Antibody mutations at a modelled interface with the RNase YbeY

The target, rRNA maturation RNase YbeY from an uncultured Desulfovibrio species: MPQLRITRETTRLWRLPLDRRELARTLDIFCRVIAAQGRPLPESLTLRLADDGLSADADARVMGCPGPTNILTFPGDAGLPGELLLSLDTWERECRLYHQPPLRHLLRLLAHGMAHMAGLDHGSEMEALERACLRALPLSRESAPRAAG

The starting antibody Fv: VH: DVQLQESGPSLVKPSQTLSLTCSVTGDSISLDGWSWIRKFPGNRLEYMGYVTEKGKTGYNPSLKSRISITRDTSKNQYYLDLNSVTTEDTATYYCANVEGSYWGQGTLVTVSA VL: DIVLTQSPATLSVTPGNSVSLSCRASQSVSWYLHWYQQKSHESPRLLIKYASIRMSGIPSRFSGSGSGTDFTLSINSVETEDFGMYFCQQSQSNPATFGGGTKLEIK

Backbone model:
């Protein structure tokens, strides 16, 4: 299992519907699903929580990852740490713009980033891994659907 | 397993500085943001301010020139200093993480001559 | 500052009945609205975050709804342990602010 680290690189402390410890547990579950399928994982993994300014500096188009621009995946290589960079501003904007429940959208982005971390590209294999990761999570804790969702 | 404990004086005289400590166990304070909240007589809650894991602070404007929140990562503690107190600062003071999932037990501070 | 107005100020209920507590914001807080319970001599306890997400360990009889300016905390089949103060809190804008509270008391 990778050594997990979560860093908050923004002054917006409580934007996400999961705290640092909940995020770490979520990523640990996803890592266990990936490992159970025999897929590669880095020795260490960092989730970086940032605003749009920091995410823009990391330009996902240059890295060749066509997935959501709200999360960037740097898979790491040969002893290098893996990194996920989540833009809190973009996540929030997408929740509002596309009427997505905040927690569901967050979990979907994390699962998507982890599928890239495991070496997958878009397609049925990635979708299957994403679903497996999400199914492994505890039952939803949302008490009622949001009006926007 | 994260636990917070407020400590400090229970009685402070008007015009003095109220100084409180929050001791945190079960987690490193350098990894999260931490806040101070107070509850006045009559059950009104006020969010006083916070310090981030990067050491940046955000203060309630109503307290702006009187409040300071600092931390000592080597002791795993963070602090509240509130200057020039009056009897209107009498309240129960709580430390909490900024997400509100972990709270100290609260400490009553009375400001009285 | 964003003002949160809670109503009613006091709600008397017989255990087993259901209740709804209202929180209205002076301007939109989107989904950044949280509900706390505080019983006598205890610290606040976060029940619902982000309008509708129940915290781990909170009974399913608690639920939250709303967005923007109008929010509701619902308690189905109130139990005797539920009596106490309930506060809403917004985190959309600095400073974060709390509502004035609703006291839930036994009839």
């Amino acid at each position: 299992m990778p050594q997990l680290r979560i860093t908050r690189e923004t002054t917006r402390l409580w934007r996400l519907p999961l705290d640092r410890r909940e995020l770490a547990r979520t990523l640990d579950i996803f890592c266990r699903v990936i490992a159970a399928q025999g897929r590669p994982l880095p020795e260490s993994l960092t989730l970086r929580l940032a605003d749009d300014g920091l995410s823009a500096d990391a330009d996902a188009r240059v890295m060749g990852c066509p997935g959501p621009t709200n999360i960037l995946t740097f898979p790491g290589d040969a002893g290098l740490p893996g990194e996920l960079l989540l833009s809190l501003d973009t996540w929030e904007r997408e929740c509002r713009l596309y009427h997505q429940p905040p927690l569901r959208h967050l979990l979907r982005l994390l699962a998507h980033g982890m599928a890239h971390m495991a070496g997958l590209d878009h397609g049925s294999e990635m979708e299957a891994l994403e679903r497996a990761c999400l199914r492994a999570l505890p039952l939803s804790r949302e008490s009622a659907p949001r009006a926007a969702g | 397993d994260v636990q917070l404990q407020e400590s400090g004086p229970s009685l402070v005289k008007p015009s003095q500085t109220l100084s409180l400590t929050c001791s945190v166990t079960g987690d490193s304070i350098s990894l999260d943001g931490w806040s101070w909240i107070r509850k006045f007589p009559g059950n009104r809650l006020e969010y006083m301010g916070y310090v981030t894991e990067k050491g940046k602070t955000g203060y309630n404007p109503s307290l702006k020139s009187r409040i300071s929140i600092t931390r000592d990562t080597s002791k795993n503690q963070y602090y509240l200093d509130l200057n020039s107190v009056t009897t209107e600062d009498t309240a129960t003071y709580y430390c909490a993480n900024v997400e509100g999932s972990y709270w100290g037990q609260g400490t009553l501070v009375t400001v009285s001559a | 500052d964003i003002v949160l107005t809670q109503s009613p100020a006091t709600l008397s209920v017989t255990p087993g009945n259901s209740v709804s507590l209202s929180c209205r914001a002076s301007q939109s807080v989107s989904w950044y609205l949280h509900w706390y319970q505080q019983k006598s001599h205890e610290s606040p306890r976060l029940l619902i975050k982000y309008a509708s997400i129940r915290m781990s360990g909170i009974p399913s009889r608690f639920s939250g709804s709303g967005s923007g300016t109008d929010f509701t905390l619902s308690i189905n089949s109130v139990e005797t342990e539920d009596f106490g103060m309930y506060f809403c809190q917004q985190s959309q804008s600095n400073p974060a602010t709390f509502g004035g509270g609703t006291k839930l008391e036994i009839k």

The site was mostly a loop, with target Leu13, Trp14 and Pro17 flanked by charged residues: Arg8 on a strand, Asp19, and Arg20, Arg21 and Glu22 in a helix. The heavy chain met the arginines with acidic side chains and shared Trp14 with the light chain, which also reached the helical target residues Glu92, Cys95 and Arg96. Numbering runs sequentially along each chain, without an antibody numbering scheme. All structures and binding effects here are computed estimates, still to be confirmed by experiment.

The first candidate put tyrosine in place of heavy-chain Leu31 and methionine in place of heavy-chain Glu99. Predicted binding was greatly reduced. Leu31 had rested against target Arg20, while Glu99 formed a salt bridge with target Arg8 and touched Asp19. Methionine cannot pair with a charge, a plausible cost, but the complex could not be modelled reliably and neither mutation could be singled out.

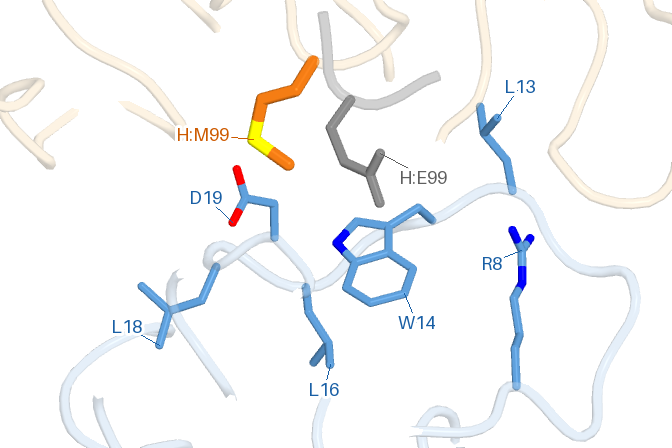
Methionine (orange) in place of heavy-chain Glu99 (gray), with target residues including Arg8, Trp14 and Asp19 in blue. Each close-up shows one of several predicted models, with close polar atoms joined by dashes; the text goes by what most predictions agree on, which may be fewer bonds.

Tyrosine in place of heavy-chain Asp32, with tryptophan in place of heavy-chain Val98, was predicted to impair binding severely. Asp32 had bridged target Arg8 and Arg20, and Val98 had fitted against target Leu13 and Trp14. No dependable binding mode emerged; lost charge, added bulk or both could have been responsible.

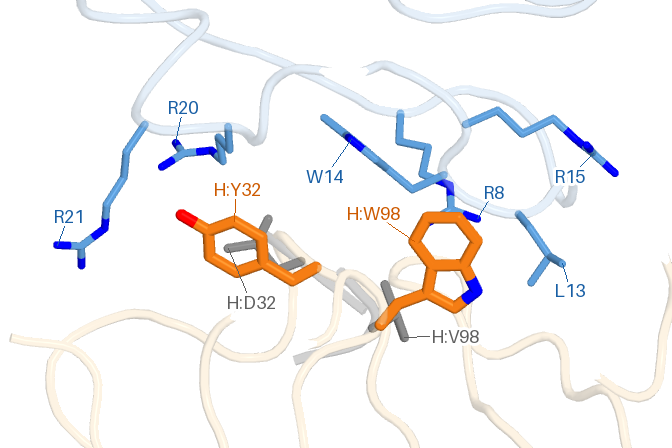
Tryptophan in place of heavy-chain Val98 and tyrosine in place of heavy-chain Asp32, with target Arg8, Leu13, Trp14 and Arg20.

Asparagine in place of light-chain Ile48 left predicted binding essentially unchanged. Neither side chain made lasting contact with the target from this framework position, and the starting design was retained.

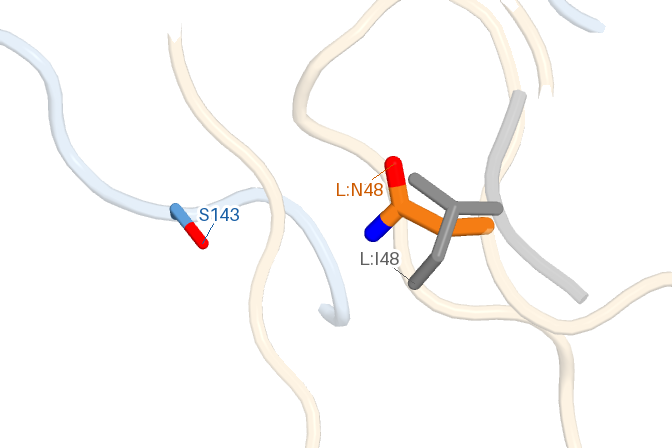
Asparagine in place of light-chain Ile48, with target Ser143.

Next came glutamine in place of light-chain Ser52 and threonine in place of light-chain Ser91. Predicted binding was improved, and this became the best design so far. The contacts did not explain the gain. Position 52 gave up a faint touch on target Ala144, position 91 went from lying against target Trp14 to grazing Arg15, and heavy-chain Tyr47 lost its contact with target Trp14.

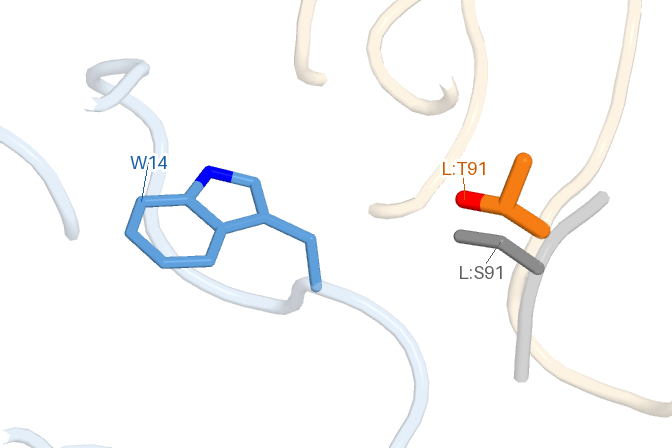
Threonine in place of light-chain Ser91, with target Trp14.

With serine in place of heavy-chain Asp27 and tyrosine in place of heavy-chain Glu53, predicted binding was sharply reduced. Asp27 had paired with target Arg20 and Arg21, and Glu53 had held target Arg8 by both a salt bridge and a hydrogen bond to its backbone. Both mutations removed a negative charge facing arginine, and the antibody's placement became uncertain.

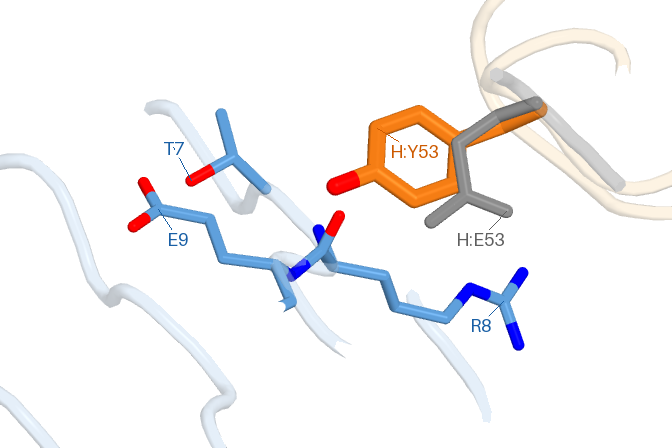
Tyrosine in place of heavy-chain Glu53, laid onto the earlier design's pose, with target Thr7, Arg8 and Glu9.

Tyrosine in place of heavy-chain Leu31 returned, now with arginine in place of heavy-chain Ser101, and predicted binding was reduced. Tyr31 still lay against target Arg20 and added a hydrogen bond through its backbone. Arg101 exchanged a hydrogen bond to target Asp19 for salt bridges with Asp19 and Glu22. Other contacts formed too, but heavy-chain Asp32 lost its bridge to target Arg20, and light-chain Tyr50 its bond to the target Arg15 backbone. Those losses may have outweighed the additions.

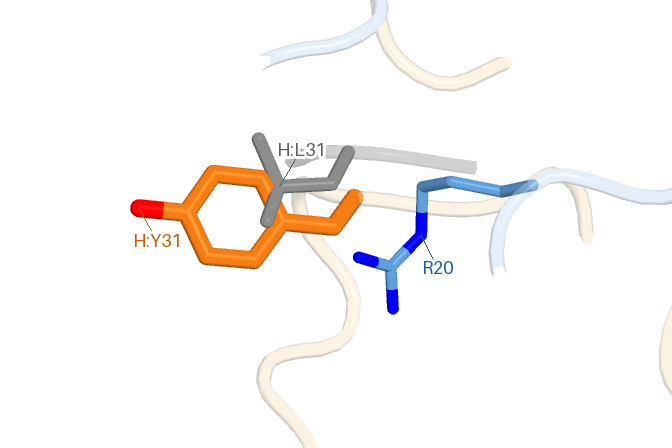
Tyrosine in place of heavy-chain Leu31, with target Arg20.

Alanine in place of both heavy-chain Leu31 and heavy-chain Tyr102 was predicted to impair binding substantially. Ala31 still reached target Arg20, while position 102 lost a marginal contact with target Arg21. The bridge from heavy-chain Asp32 to target Arg20 again disappeared, hinting that the surrounding side chains helped hold it in position.

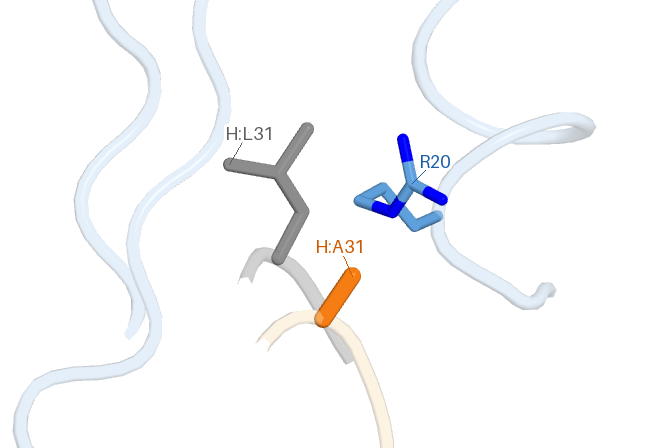
Alanine in place of heavy-chain Leu31, with target Arg20.

Predicted binding was about the same with glutamine in place of heavy-chain Glu53. The salt bridge to target Arg8 went, but the similarly shaped amide kept the packing and the hydrogen bond to that residue's backbone, and added one to the backbone of target Thr10. Charge seemed dispensable here when hydrogen bonding survived. The mutation was not carried forward.

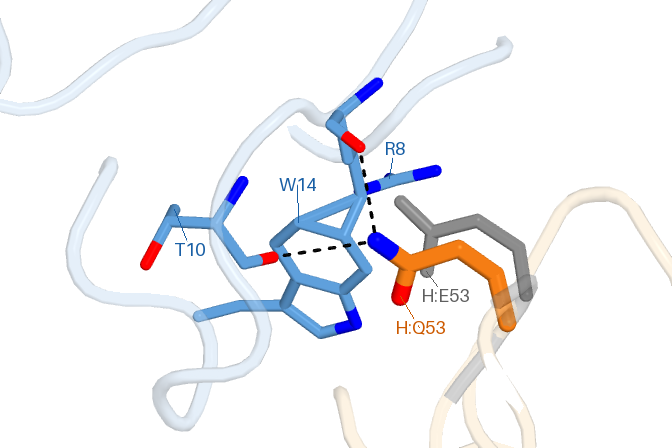
Glutamine in place of heavy-chain Glu53, with target Arg8, Thr10 and Trp14.

Tyrosine in place of heavy-chain Glu53, this time alone, greatly reduced predicted binding and left no trustworthy model of the complex. Since neutral glutamine had been tolerated, the likelier problem was a rigid ring unable to follow glutamate's fit along target Arg8. This mutation was enough to account for the earlier double mutant, leaving the effect of serine at heavy-chain position 27 unresolved.

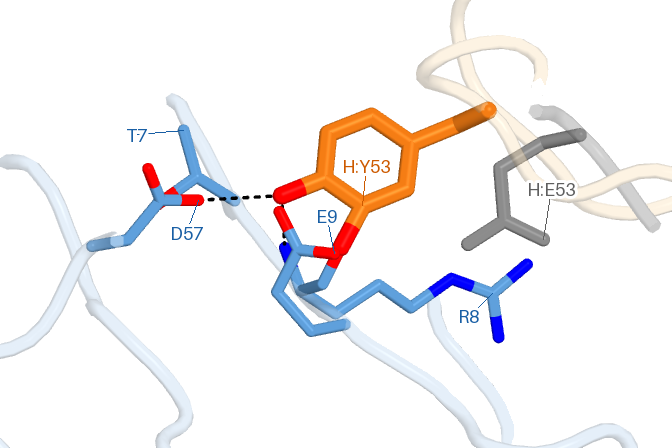
Tyrosine in place of heavy-chain Glu53, with target Thr7, Arg8, Glu9 and Asp57.

Another candidate combined asparagine in place of light-chain Lys49 with histidine in place of light-chain Tyr50. Predicted binding was much reduced. Lys49 had bridged to target Glu22 and bonded to the Pro17 backbone, while Tyr50 lay along target Arg15, Leu16 and Pro17, hydrogen bonding to that stretch of backbone. The shorter replacements probably could not reach these partners, though the model was too uncertain to show it.

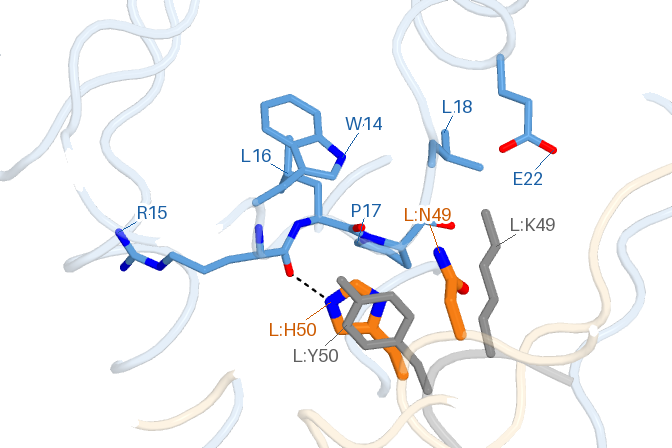
Asparagine in place of light-chain Lys49 and histidine in place of light-chain Tyr50, with target Arg15, Leu16, Pro17 and Glu22.

Tryptophan in place of heavy-chain Gly33, together with tyrosine in place of heavy-chain Glu99, was predicted to impair binding. Where glycine had only skimmed target Arg8, tryptophan covered it along with Thr11, Arg12 and Leu13. Tyr99 hydrogen bonded to target Trp14 and the backbone of Leu16 and Leu18. However, the bridges from heavy-chain Glu99 to target Arg8 and from heavy-chain Asp32 to target Arg20 were both gone. The broader contact apparently did not make up for them.

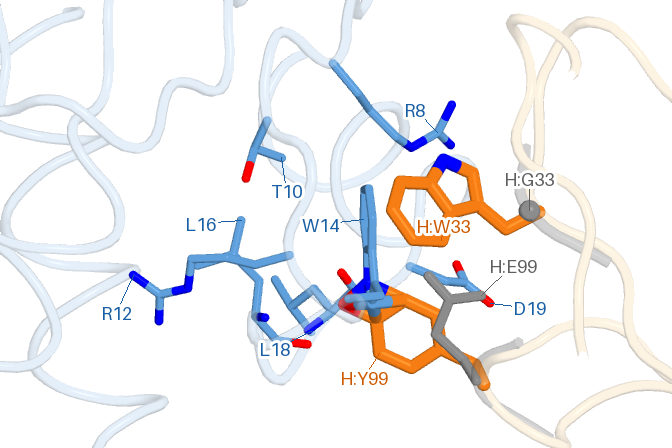
Tyrosine in place of heavy-chain Glu99 and tryptophan in place of heavy-chain Gly33, with target Arg8, Arg12, Trp14, Leu16 and Leu18.

Histidine in place of heavy-chain Lys54 made no appreciable difference to predicted binding. Lysine had been at the fringe of target Arg8 and Glu9; histidine bonded to the Arg8 backbone, and light-chain Gln92 gained a backbone hydrogen bond to target Arg12. Exposed hydrogen bonds compete with water, which may be why these brought no benefit. Lys54 stayed.

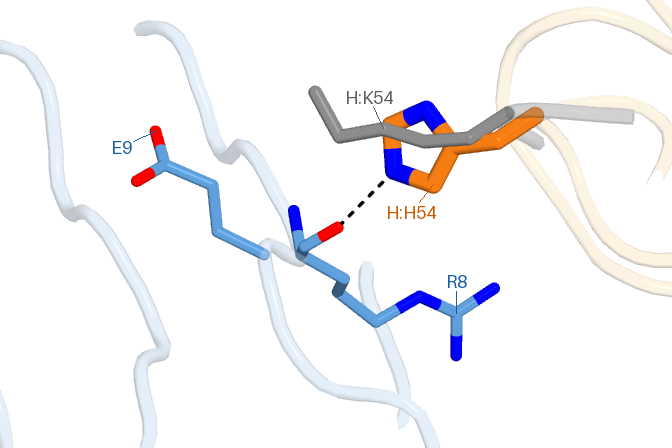
Histidine in place of heavy-chain Lys54, with target Arg8 and Glu9.

When tyrosine was put in place of heavy-chain Val98, predicted binding was drastically reduced. Valine had sat against target Leu13, and with tyrosine no reliable arrangement of the complex was found. Alongside the earlier tryptophan candidate, this suggested a space that suited a compact hydrophobic side chain and had no room for an aromatic ring.

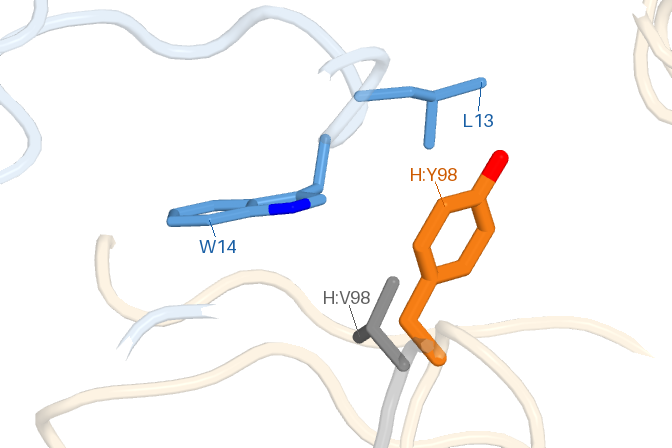
Tyrosine in place of heavy-chain Val98, with target Leu13 and Trp14.

Threonine in place of heavy-chain Asp32 and arginine in place of heavy-chain Tyr102 were together predicted to impair binding strongly. The first removed the acid shared by target Arg8 and Arg20, and the second put a positive charge where tyrosine had brushed target Arg21. Either would plausibly be unwelcome on so basic a patch, but the binding mode was too doubtful to interpret.

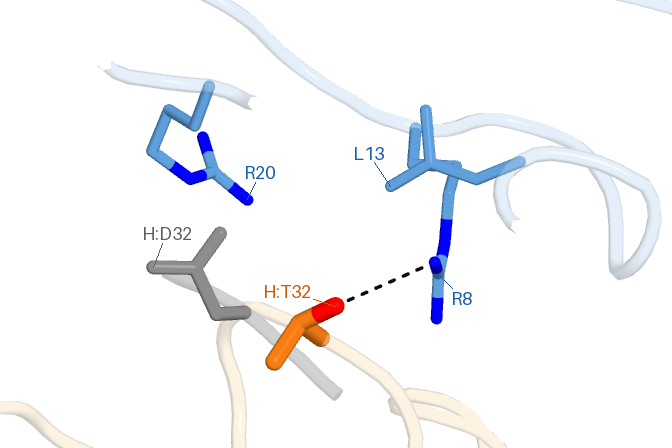
Threonine in place of heavy-chain Asp32, with target Arg8, Leu13 and Arg20.

With proline in place of light-chain Ala96, predicted binding was improved, and this became the best design so far. Alanine no longer made consistent contact in the preceding design, whereas proline nestled against target Trp14. Its nonpolar ring is a good partner for an indole and may also have stiffened the light chain's third binding loop. Heavy-chain Leu31 gained a backbone hydrogen bond to target Arg20, while light-chain Tyr50 lost its bond to the target Arg15 backbone.

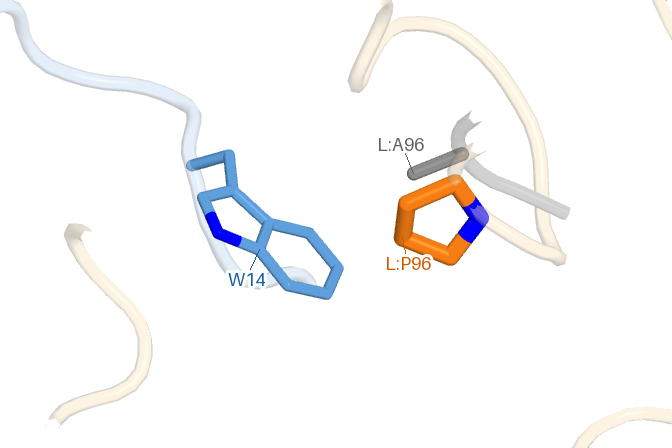
Proline in place of light-chain Ala96, with target Trp14.

Threonine in place of heavy-chain Leu31, paired with leucine in place of light-chain Tyr50, reduced predicted binding by a wide margin. Leu31 had lain against target Arg20, and Tyr50 had covered target Trp14, Leu16 and Pro17 while bonding to the Trp14 and Leu16 backbone. Leucine has no hydroxyl for such bonds, but with no convincing complex the two mutations could not be separated.

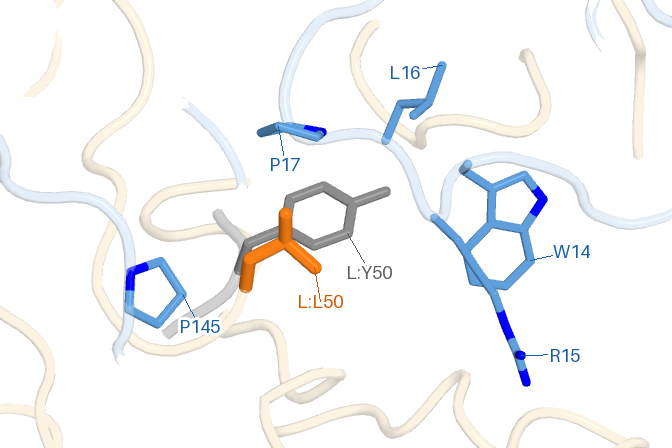
Leucine in place of light-chain Tyr50, with target Trp14, Arg15, Leu16 and Pro17.

Lysine in place of heavy-chain Ser101, with glutamate in place of light-chain Gln92, was predicted to improve binding, and both were kept. Lys101, like the serine, only grazed target Asp19. Light-chain position 92 went from skimming target Arg12 to forming a backbone hydrogen bond with Arg15, and light-chain Tyr32 gained contact with target Trp14. Each new charge complemented nearby target residues, which may have helped, although neither formed a salt bridge and neither was tested alone.

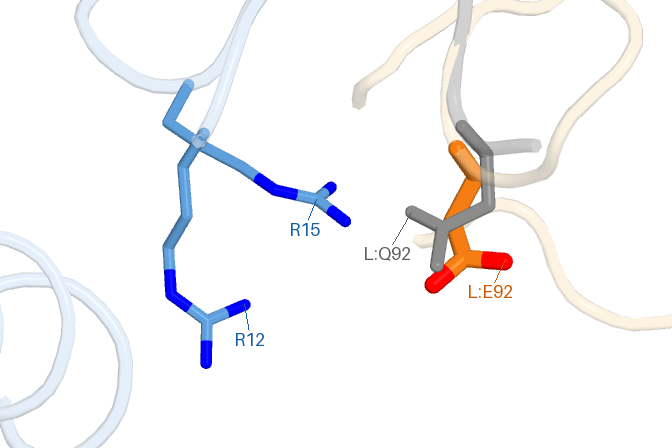
Glutamate in place of light-chain Gln92, with target Arg12 and Arg15.

That candidate was the best overall, with predicted binding greatly improved over the start and a confidently modelled interface. It carried heavy-chain Lys101 and light-chain Gln52, Thr91, Glu92 and Pro96. In this model, light-chain Thr91 lay against target Trp14 and light-chain Gln52 against target Pro145.

The final sequences: VH: DVQLQESGPSLVKPSQTLSLTCSVTGDSISLDGWSWIRKFPGNRLEYMGYVTEKGKTGYNPSLKSRISITRDTSKNQYYLDLNSVTTEDTATYYCANVEGKYWGQGTLVTVSA VL: DIVLTQSPATLSVTPGNSVSLSCRASQSVSWYLHWYQQKSHESPRLLIKYAQIRMSGIPSRFSGSGSGTDFTLSINSVETEDFGMYFCQQTESNPPTFGGGTKLEIK

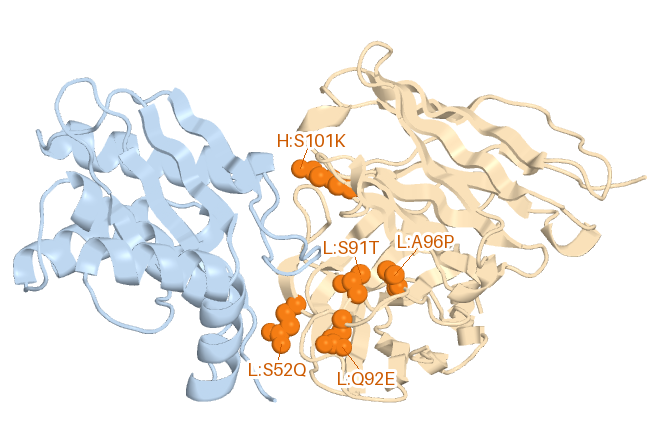
The whole final complex, with the target pale blue, the antibody pale orange and side chains that differ from the start as orange spheres.

The predictions favored a close, largely nonpolar enclosure for target Leu13 and Trp14, built from heavy-chain Tyr47, Tyr50 and a compact Val98, and light-chain Tyr32, Tyr50, Thr91 and Pro96. Proline at light-chain position 96 was the one gain traceable to a single mutation. The best models also kept light-chain Tyr50 bonded to the target loop's backbone, light-chain Lys49 paired with target Glu22, and light-chain Trp31 against the helix bearing target Arg96.

Around the target's arginines, the predictions favored acids at heavy-chain positions 27, 32 and 99, with leucine at 31 beside target Arg20, although these positions were only ever mutated in pairs. Heavy-chain position 53 accepted a slender hydrogen-bonding side chain, either glutamate or glutamine. They argued against aromatic rings at heavy-chain positions 53 and 98, and against adding contacts at the expense of the bridge between heavy-chain Asp32 and target Arg20, whose loss always accompanied weaker predicted binding.